Fitting a Minibinder to a SnoaL-like Polyketide Cyclase

How can a small helical protein grip a surface that mixes greasy side chains, charges and exposed backbone? Covering hydrocarbon is usually favorable, but a polar group that gives up water needs another partner. That is the problem at this site on a SnoaL-like polyketide cyclase from Chitinophaga. All structures and binding effects here are computed estimates, not measurements.

The target sequence: MKPIYMLLLVLHTAGLTHAQTIKKGTMEKNKEVVRKLYEEALNKRHLHLLQDLVSPEYTAIQGVKGPAGFETTLNGILKGFADAHWDVQEYIAEGDKVMVRWKFQGTHTGQFAAYAPTGKAVNNDGLGIYQLKDGKVVTTQVYTDRLSFLQQLGILPKEI

The starting binder, 93 residues long: SMTIEEQLEDLIRRLQELLRQYQELERAKGRPHPEIARLISIIKQLIIVVKSTLNAYKAGPENRQDADYQAVINIIRKLIAALEAKLARLRRE

Backbone model:
Amino acid sequence: MKPIYMLLLVLHTAGLTHAQTIKKGTMEKNKEVVRKLYEEALNKRHLHLLQDLVSPEYTAIQGVKGPAGFETTLNGILKGFADAHWDVQEYIAEGDKVMVRWKFQGTHTGQFAAYAPTGKAVNNDGLGIYQLKDGKVVTTQVYTDRLSFLQQLGILPKEI
Amino acid sequence: SMTIEEQLEDLIRRLQELLRQYQELERAKGRPHPEIARLISIIKQLIIVVKSTLNAYKAGPENRQDADYQAVINIIRKLIAALEAKLARLRRE
């Protein structure tokens, strides 16, 4: 093998290792953004952090853009469950996405969606998939165990 | 495909029909039937829940998430199927 081919292989391998390190750093930064979102902004009610964590490009399902749209959704939850707490179980980062899995805890003391307050406590599993751009949340997908949630609130029967 | 609103409206109609069928069955038994009475009470509550869900959906974009509404719709469909199966069983008794 000619010496120049050995040098080119070393440089190519070093370039790939450098790119992999940058991807890892980005994934760790994205995971930290979502950690701050849940463990500081949401759980500690540090809502001013949303300006730093949520992109102006983010659109809530109802069309409200940016951190204000995210806060509107959150305020709907907090109105129903003033003591809301997201007990995070794990974070998984891959590419530009972070998955978070939690147990939601709260007492239903206010209006939440269609449901007048029941006074009942819930412990409800949830999963969120967050897409980030430039270290800020641009999209969310949230999945929860809605049947168990409504059964725990006494809104739906446990048995037919 | 049906919109969220149309699906909720359809569920109300289906539950109202089920309510009528269970009430007819209760009358046909000619005596107290605790299981049928319980199921009638459940159907009445489900109608209230779906009507409240429809009203909340129509009231505005705040807190509106189509994925959450679709989850409720899917749950109610499964409950309707279970109520239909029980109706068929109870008619054979």
């Amino acid at each position: 093998m000619k010496p120049i081919y050995m040098l080119l292989l070393v440089l190519h391998t070093a370039g790939l290792t450098h790119a992999q390190t940058i991807k890892k750093g980005t994934m760790e930064k994205n995971k930290e953004v979502v950690r701050k979102l849940y463990e500081e902004a949401l759980n500690k009610r540090h809502l001013h952090l949303l300006q730093d964590l949520v992109s102006p490009e983010y659109t809530a399902i109802q069309g409200v853009k940016g951190p204000a749209g995210f806060e509107t959704t959150l305020n709907g939850i907090l109105k129903g469950f003033a003591d809301a707490h997201w007990d995070v179980q794990e974070y998984i980062a891959e590419g530009d996405k972070v998955m978070v899995r939690w147990k939601f805890q709260g007492t239903h003391t206010g209006q939440f969606a269609a449901y007048a307050p029941t006074g009942k406590a819930v412990n409800n599993d949830g999963l969120g998939i967050y897409q980030l751009k430039d270290g800020k949340v641009v999209t969310t997908q949230v999945y929860t165990d809605r049947l168990s949630f409504l059964q725990q609130l006494g809104i739906l029967p446990k048995e037919i | 495909s049906m919109t969220i609103e149309e699906q909720l409206e359809d569920l109300i109609r289906r539950l109202q029909e089920l309510l009528r069928q269970y009430q007819e069955l209760e009358r046909a038994k000619g005596r107290p039937h605790p299981e049928i009475a319980r199921l009638i009470s459940i159907i009445k509550q489900l109608i209230i829940v779906v009507k409240s869900t429809l009203n909340a959906y129509k009231a505005g974009p705040e807190n509106r998430q189509d994925a959450d509404y679709q989850a409720v719709i899917n749950i109610i469909r499964k409950l309707i199927a279970a109520l239909e199966a029980k109706l068929a069983r109870l008619r054979r008794e």

The site spans the target's loop T59 to Q62, loop residues A114 and Y115, a strand from T140 to T144, a helix bearing R146 and L147, and a tail from I155 to I160. The binder meets it with helix 2, helix 3 and the loop between them. Each variant is built on the incumbent, the best design so far, and compared with it.

What does A56D + D68S do to the starting binder? A56, in helix 2, rests against target A114, while D68, in helix 3, forms a salt bridge with target R146.

Prediction: The variant ranks higher and becomes the incumbent. The binder shifts, D56 takes over the salt bridge, and S68 hydrogen-bonds to the backbone of target T144 and R146. Binder I48 and S52 gain contact with target Y115, while L39 and I42 leave the tail. The arginine may be better approached from helix 2, though the swaps cannot be judged separately.

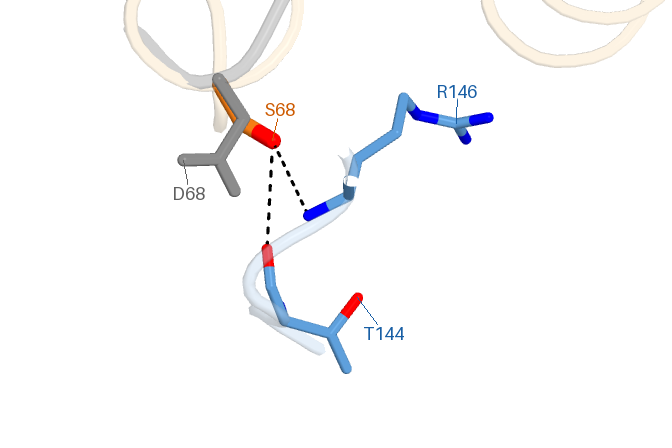
D68S with target T144 and R146; close-ups show old side chains in gray, new ones in orange and target residues in blue. The close-ups each come from a single predicted structure, whose polar contacts are dashed; some don't hold up in repeat predictions, and the text doesn't count them.

How does L46W + V49F fare? In helix 2, L46 grazes target L156 and P157, and V49 grazes target Y115, L150, I155 and L156.

Prediction: It comes out far behind, and the binder cannot be placed reliably. Aromatic rings often suit greasy surfaces, but this pair may be too bulky for the space.

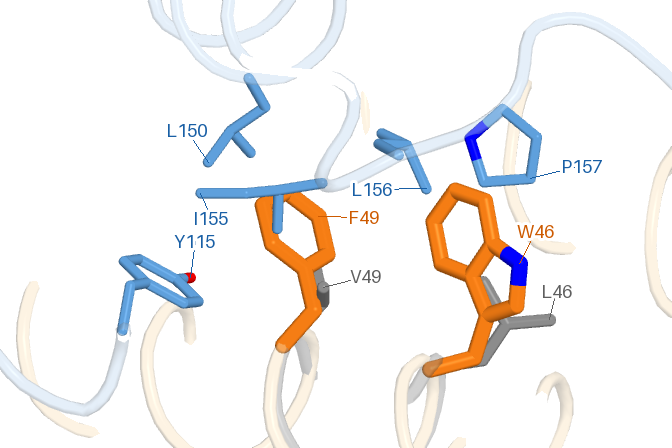
L46W + V49F with target Y115, L150, I155, L156 and P157.

What about R64K + Q65D, in the binder's loop? R64 brushes target Q141 and Y143; Q65 lies against target Y143 and hydrogen-bonds to the backbone of target T144.

Prediction: The pair is predicted to improve binding and is carried forward. K64 makes no lasting contact, D65 keeps the packing on target Y143, and binder N63 now meets target Q141. Shorter side chains may let the loop settle against the strand, although the contacts give no clear explanation.

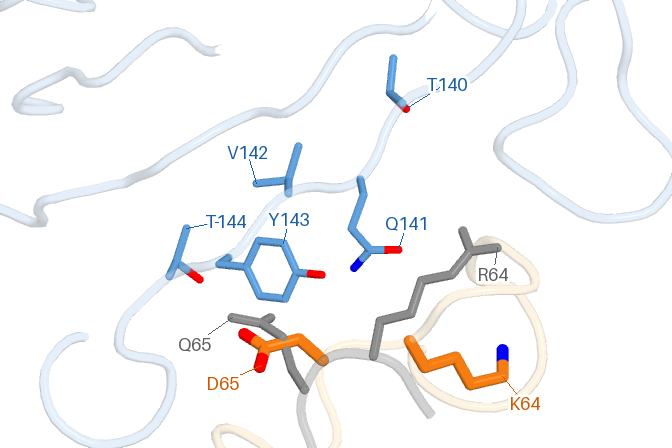
R64K + Q65D with the target strand T140 to T144.

What happens with A59K + N63D? A59, at the end of helix 2, skims target I61 and Q62, and loop residue N63 rests on target Q141.

Prediction: This variant ranks lower. K59 remains a glancing contact, and D63 hydrogen-bonds to the backbone of target V142. The new bond may not repay the cost of drawing a charge out of water.

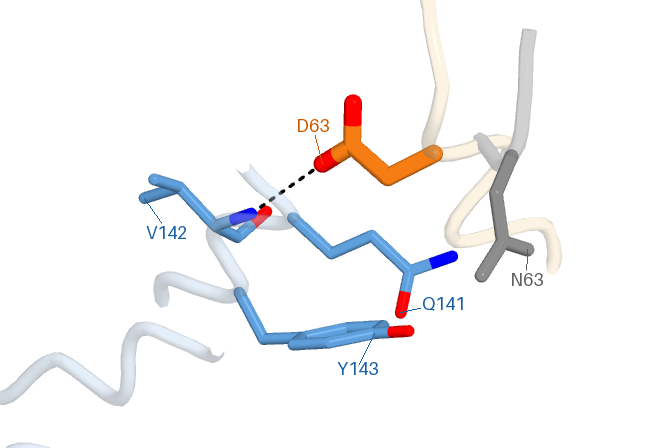
N63D with target Q141, V142 and Y143.

Where does L39S + A59I land? Both positions are in helix 2, with L39 barely reaching target I160 and A59 barely reaching target I61 and Q62.

Prediction: Far below the incumbent, with no dependable binding arrangement. Serine could weaken the binder's own packing, or branched isoleucine could crowd the helix end; the contacts cannot tell us which.

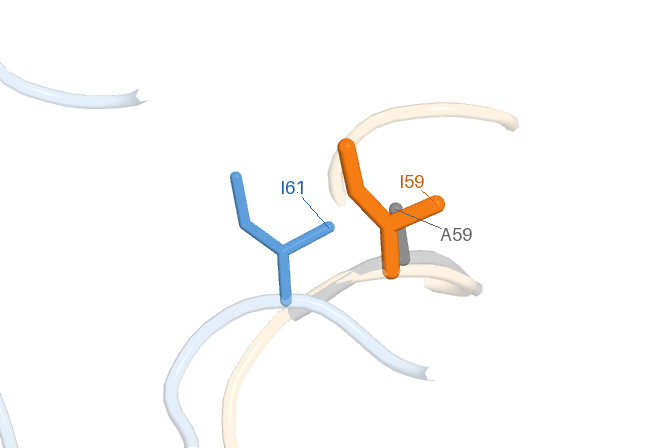
A59I with target I61.

What follows from D65A + I75E? Loop residue D65 sits against target Y143, and I75, in helix 3, against target L147.

Prediction: The ranking is essentially unchanged, and the incumbent stays. A65 loses its contact and binder N63 leaves target Q141, but binder V49 and L79 pick up target L156. E75 still meets the leucine, perhaps through the hydrocarbon stem of glutamate. Gains and losses may cancel.

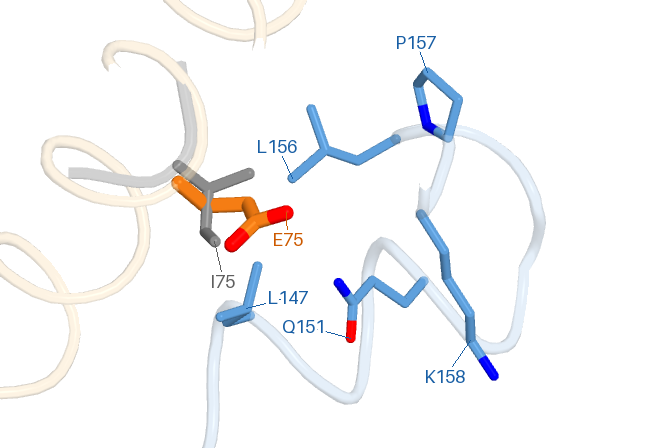
I75E with target L147, Q151 and L156 to K158.

And A59N + P61L? Binder A59 lightly contacts target I61 and Q62, while P61, in the binder's loop, has no regular partner.

Prediction: The variant comes out about level and is not kept. N59 stays peripheral and L61 finds no partner, although binder I75 and L79 gain contacts with the tail. A greasy side chain presumably offers little unless it reaches the target.

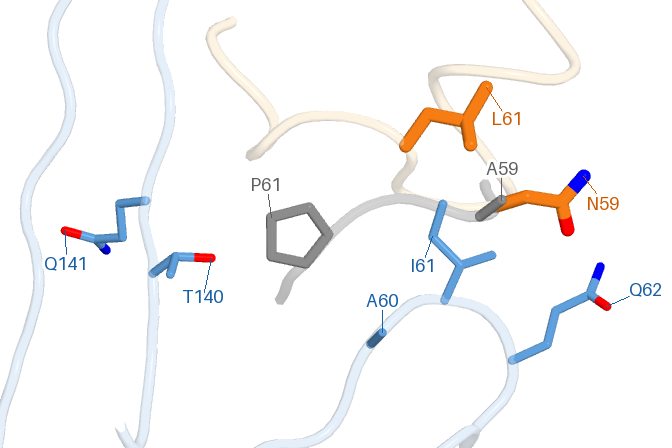
A59N + P61L with target A60 to Q62, T140 and Q141.

How does S52A + E62I compare? S52, in helix 2, leans on target Y115, and loop residue E62 has no consistent contact.

Prediction: It comes out ahead and is the new incumbent. A52 keeps the tyrosine contact, and I62 lies along target T59 to Q62. Backbone hydrogen bonds join binder I62 to target A60, binder G60 to target Q62, and binder N63 to target T140. Isoleucine favors an extended backbone and may help the loops pair like strands, though S52A could also contribute.

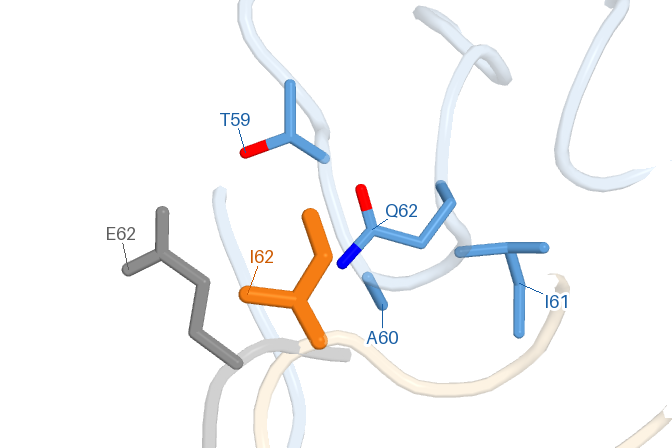
E62I with target T59, A60, I61 and Q62.

What is the effect of A59Q + S68E? A59 is at the fringe of target I61 and Q62, and S68, in helix 3, now only grazes target T144 and R146.

Prediction: The variant ranks much lower. Q59 has no stable contact. E68 forms a salt bridge with target R146, D56 loses its own, and the binder shifts, giving up the A52 contact and the G60 backbone bond. An acid at 68, as in the starting design, may compete for the arginine and favor a poorer placement.

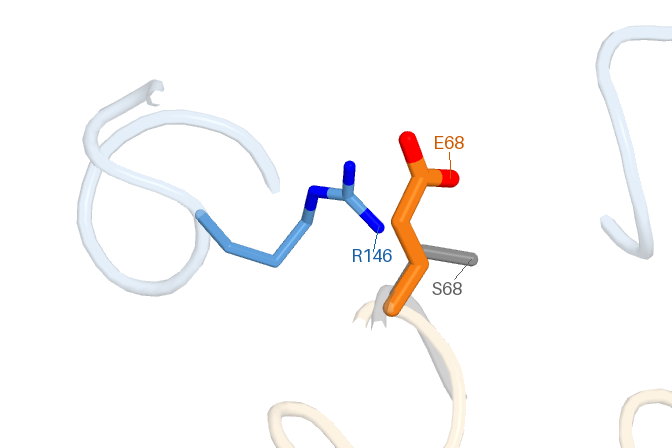
S68E with target R146.

What should we expect of N63S + Y69F? N63 bonds to the backbone of target T140 and rests on target Q141; Y69, in helix 3, both lies against and hydrogen-bonds to target R146.

Prediction: These swaps are predicted to impair binding. S63 only skims the target, F69 keeps the packing without the hydrogen bond, and the backbone bonds of binder G60 and I62 disappear. The lost amide and hydroxyl plausibly helped position the binder.

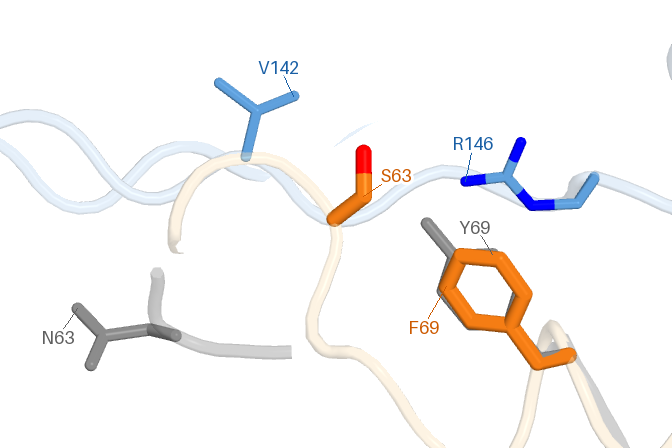
N63S + Y69F with target V142 and R146.

How about A71P + K86Q, both in helix 3? A71 contacts target L147, and K86 lies against target I160.

Prediction: The variant falls behind. P71 still meets the leucine, but Q86 lets go of the tail, and binder I62 loses much of its packing. Proline lacks the backbone NH that a helix needs, so distortion may add to the lost contact.

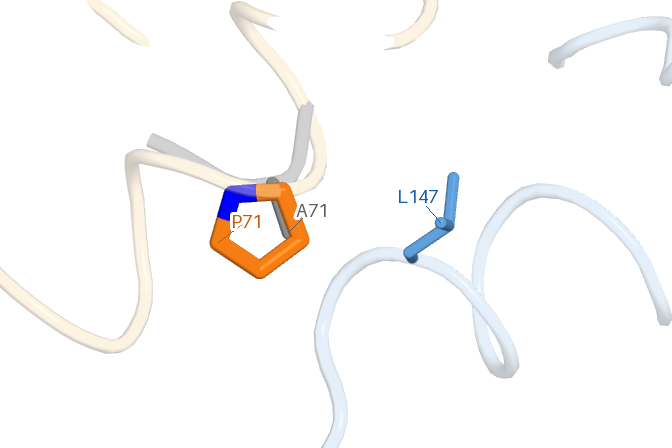
A71P with target L147.

What comes of D56A + D65Q, which restores two starting residues? Binder D56 forms the salt bridge with target R146, and binder D65 rests on target Y143.

Prediction: It ranks far lower. A56 scarcely reaches the arginine, Q65 retains the tyrosine contact, and the backbone pairing of the loops is lost. Since removing D65 was tolerated in an earlier variant, the missing salt bridge is the likelier cause.

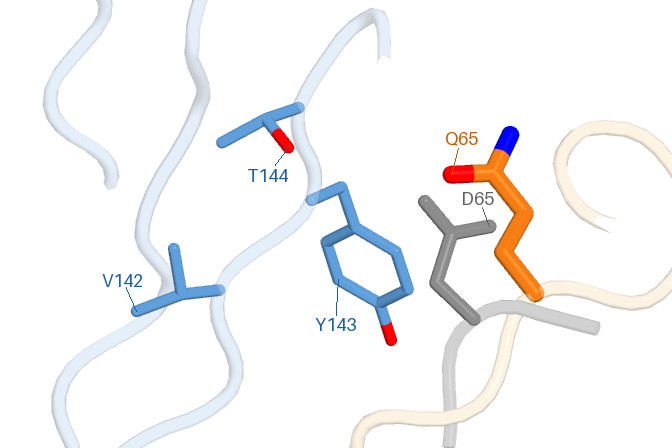
D65Q with target V142, Y143 and T144.

How does I76V + K86Q turn out? In helix 3, I76 presses on target L156 and K86 on target I160.

Prediction: It is expected to impair binding. V76, a carbon shorter, hardly reaches the leucine; Q86 again loses the tail, and binder N63 drops its bond to target T140. Both variants containing K86Q rank lower, suggesting that lysine's long stem is useful, but neither isolates it.

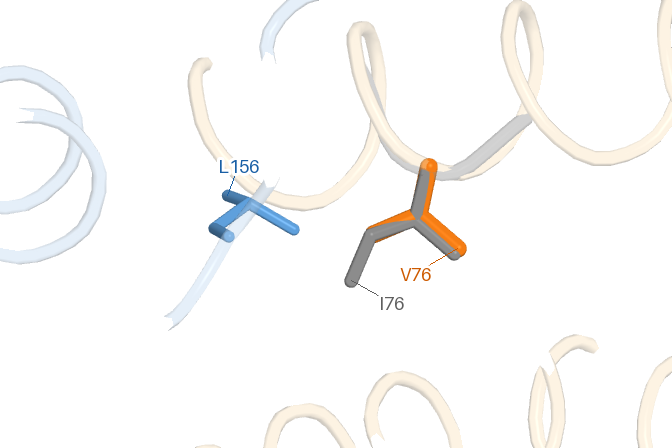
I76V with target L156.

What does D65K + I75K bring? Binder D65 contacts target Y143 from the loop, and binder I75 contacts target L147 from helix 3.

Prediction: The variant trails by a wide margin and docks differently. K65 has no firm partner, while K75 still meets the leucine. Alanine and glutamate were tolerated here, so added positive charge near target R146 is a plausible culprit.

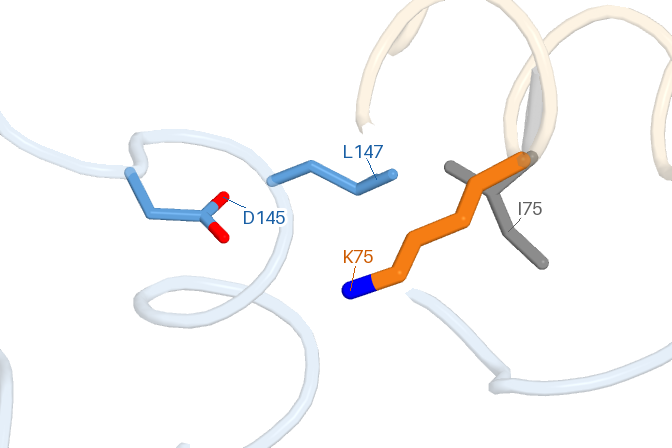
I75K with target D145 and L147.

Where does P61Y + K64F rank? In the binder's loop, P61 now brushes target A60 to Q62, and K64 brushes target Q141.

Prediction: Much lower. Y61 settles on target I61 and F64 on target Q141 and Y143, but the backbone bonds of binder G60 and I62 are gone. The rings may win their contacts by pulling the loop out of register.

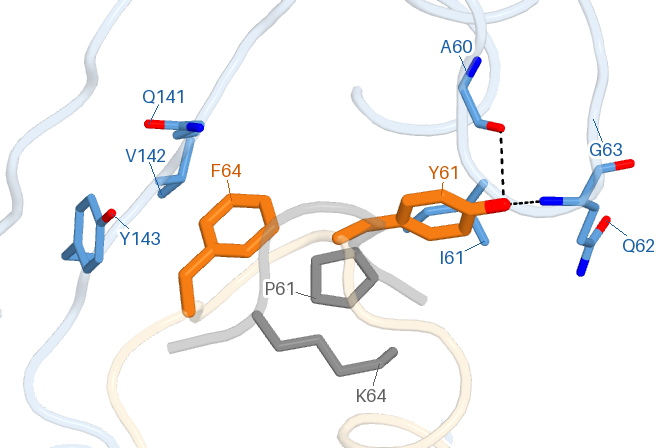
P61Y + K64F with target A60 to G63 and Q141 to Y143.

What results from Q45R + T53H, in helix 2? Q45 hydrogen-bonds to the backbone of target I155, and T53 just reaches target Y115.

Prediction: The variant comes out far behind. R45 keeps the bond and adds packing, while H53 grazes target Y115, R146 and L150. Binder V49 and A52 lose their packing and G60 its backbone bond, so the larger side chains may prop helix 2 away from the surface.

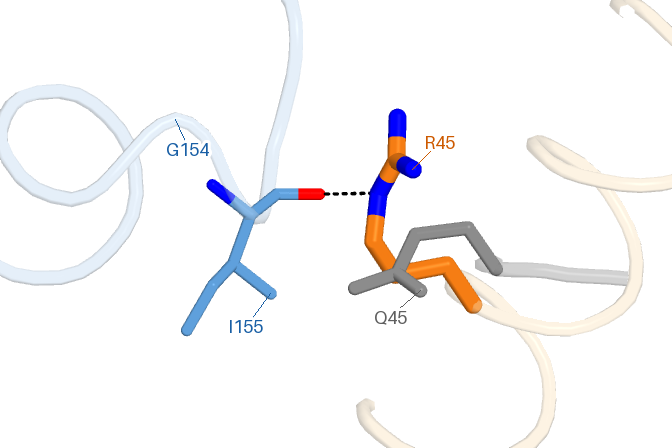
Q45R with target G154 and I155.

The best design carries S52A + A56D + E62I + R64K + Q65D + D68S. It ranks far above the start, and its interface is predicted with confidence.

Its sequence: SMTIEEQLEDLIRRLQELLRQYQELERAKGRPHPEIARLISIIKQLIIVVKATLNDYKAGPINKDDASYQAVINIIRKLIAALEAKLARLRRE

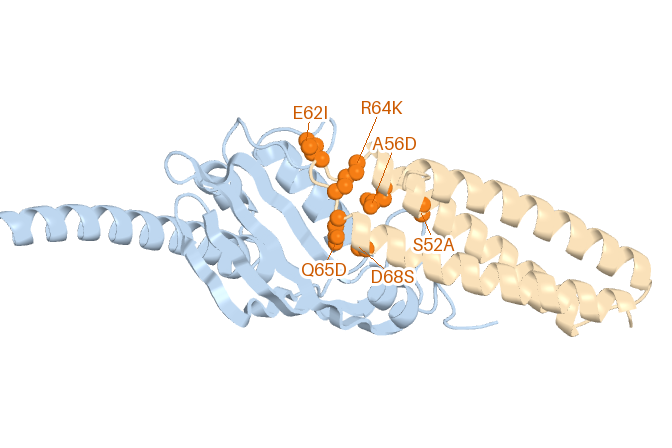
The final complex, with the target in pale blue, the binder in pale orange and side chains that differ from the start as orange spheres.

What, then, does this target want? Around its R146, the predictions favor an acid at binder position 56, tyrosine at 69 and a small neutral residue at 68. In the binder's loop they favor G60 and a branched, greasy I62 pairing with the target's backbone, N63 bonding to target T140, and D65 against target Y143, although that contact appears negotiable.

Elsewhere the modelled interface is mostly hydrocarbon of modest size. Binder A52 meets target Y115, while binder A71, V72 and I75 cover target L147. Binder L46, V49, I76, L79, A82, L83 and the stem of K86 hold the tail, with Q45 bonding to its backbone.

The predictions argue against extra bulk along the contact face of helix 2, aromatic rings at 61 and 64, a competing acid at 68, lysines at 65 and 75, proline within helix 3, and shortening the side chains that hold the tail. Because the swaps came in pairs, these are inferences about combinations. A new contact looks worthwhile only when the salt bridge and the backbone pairing survive it.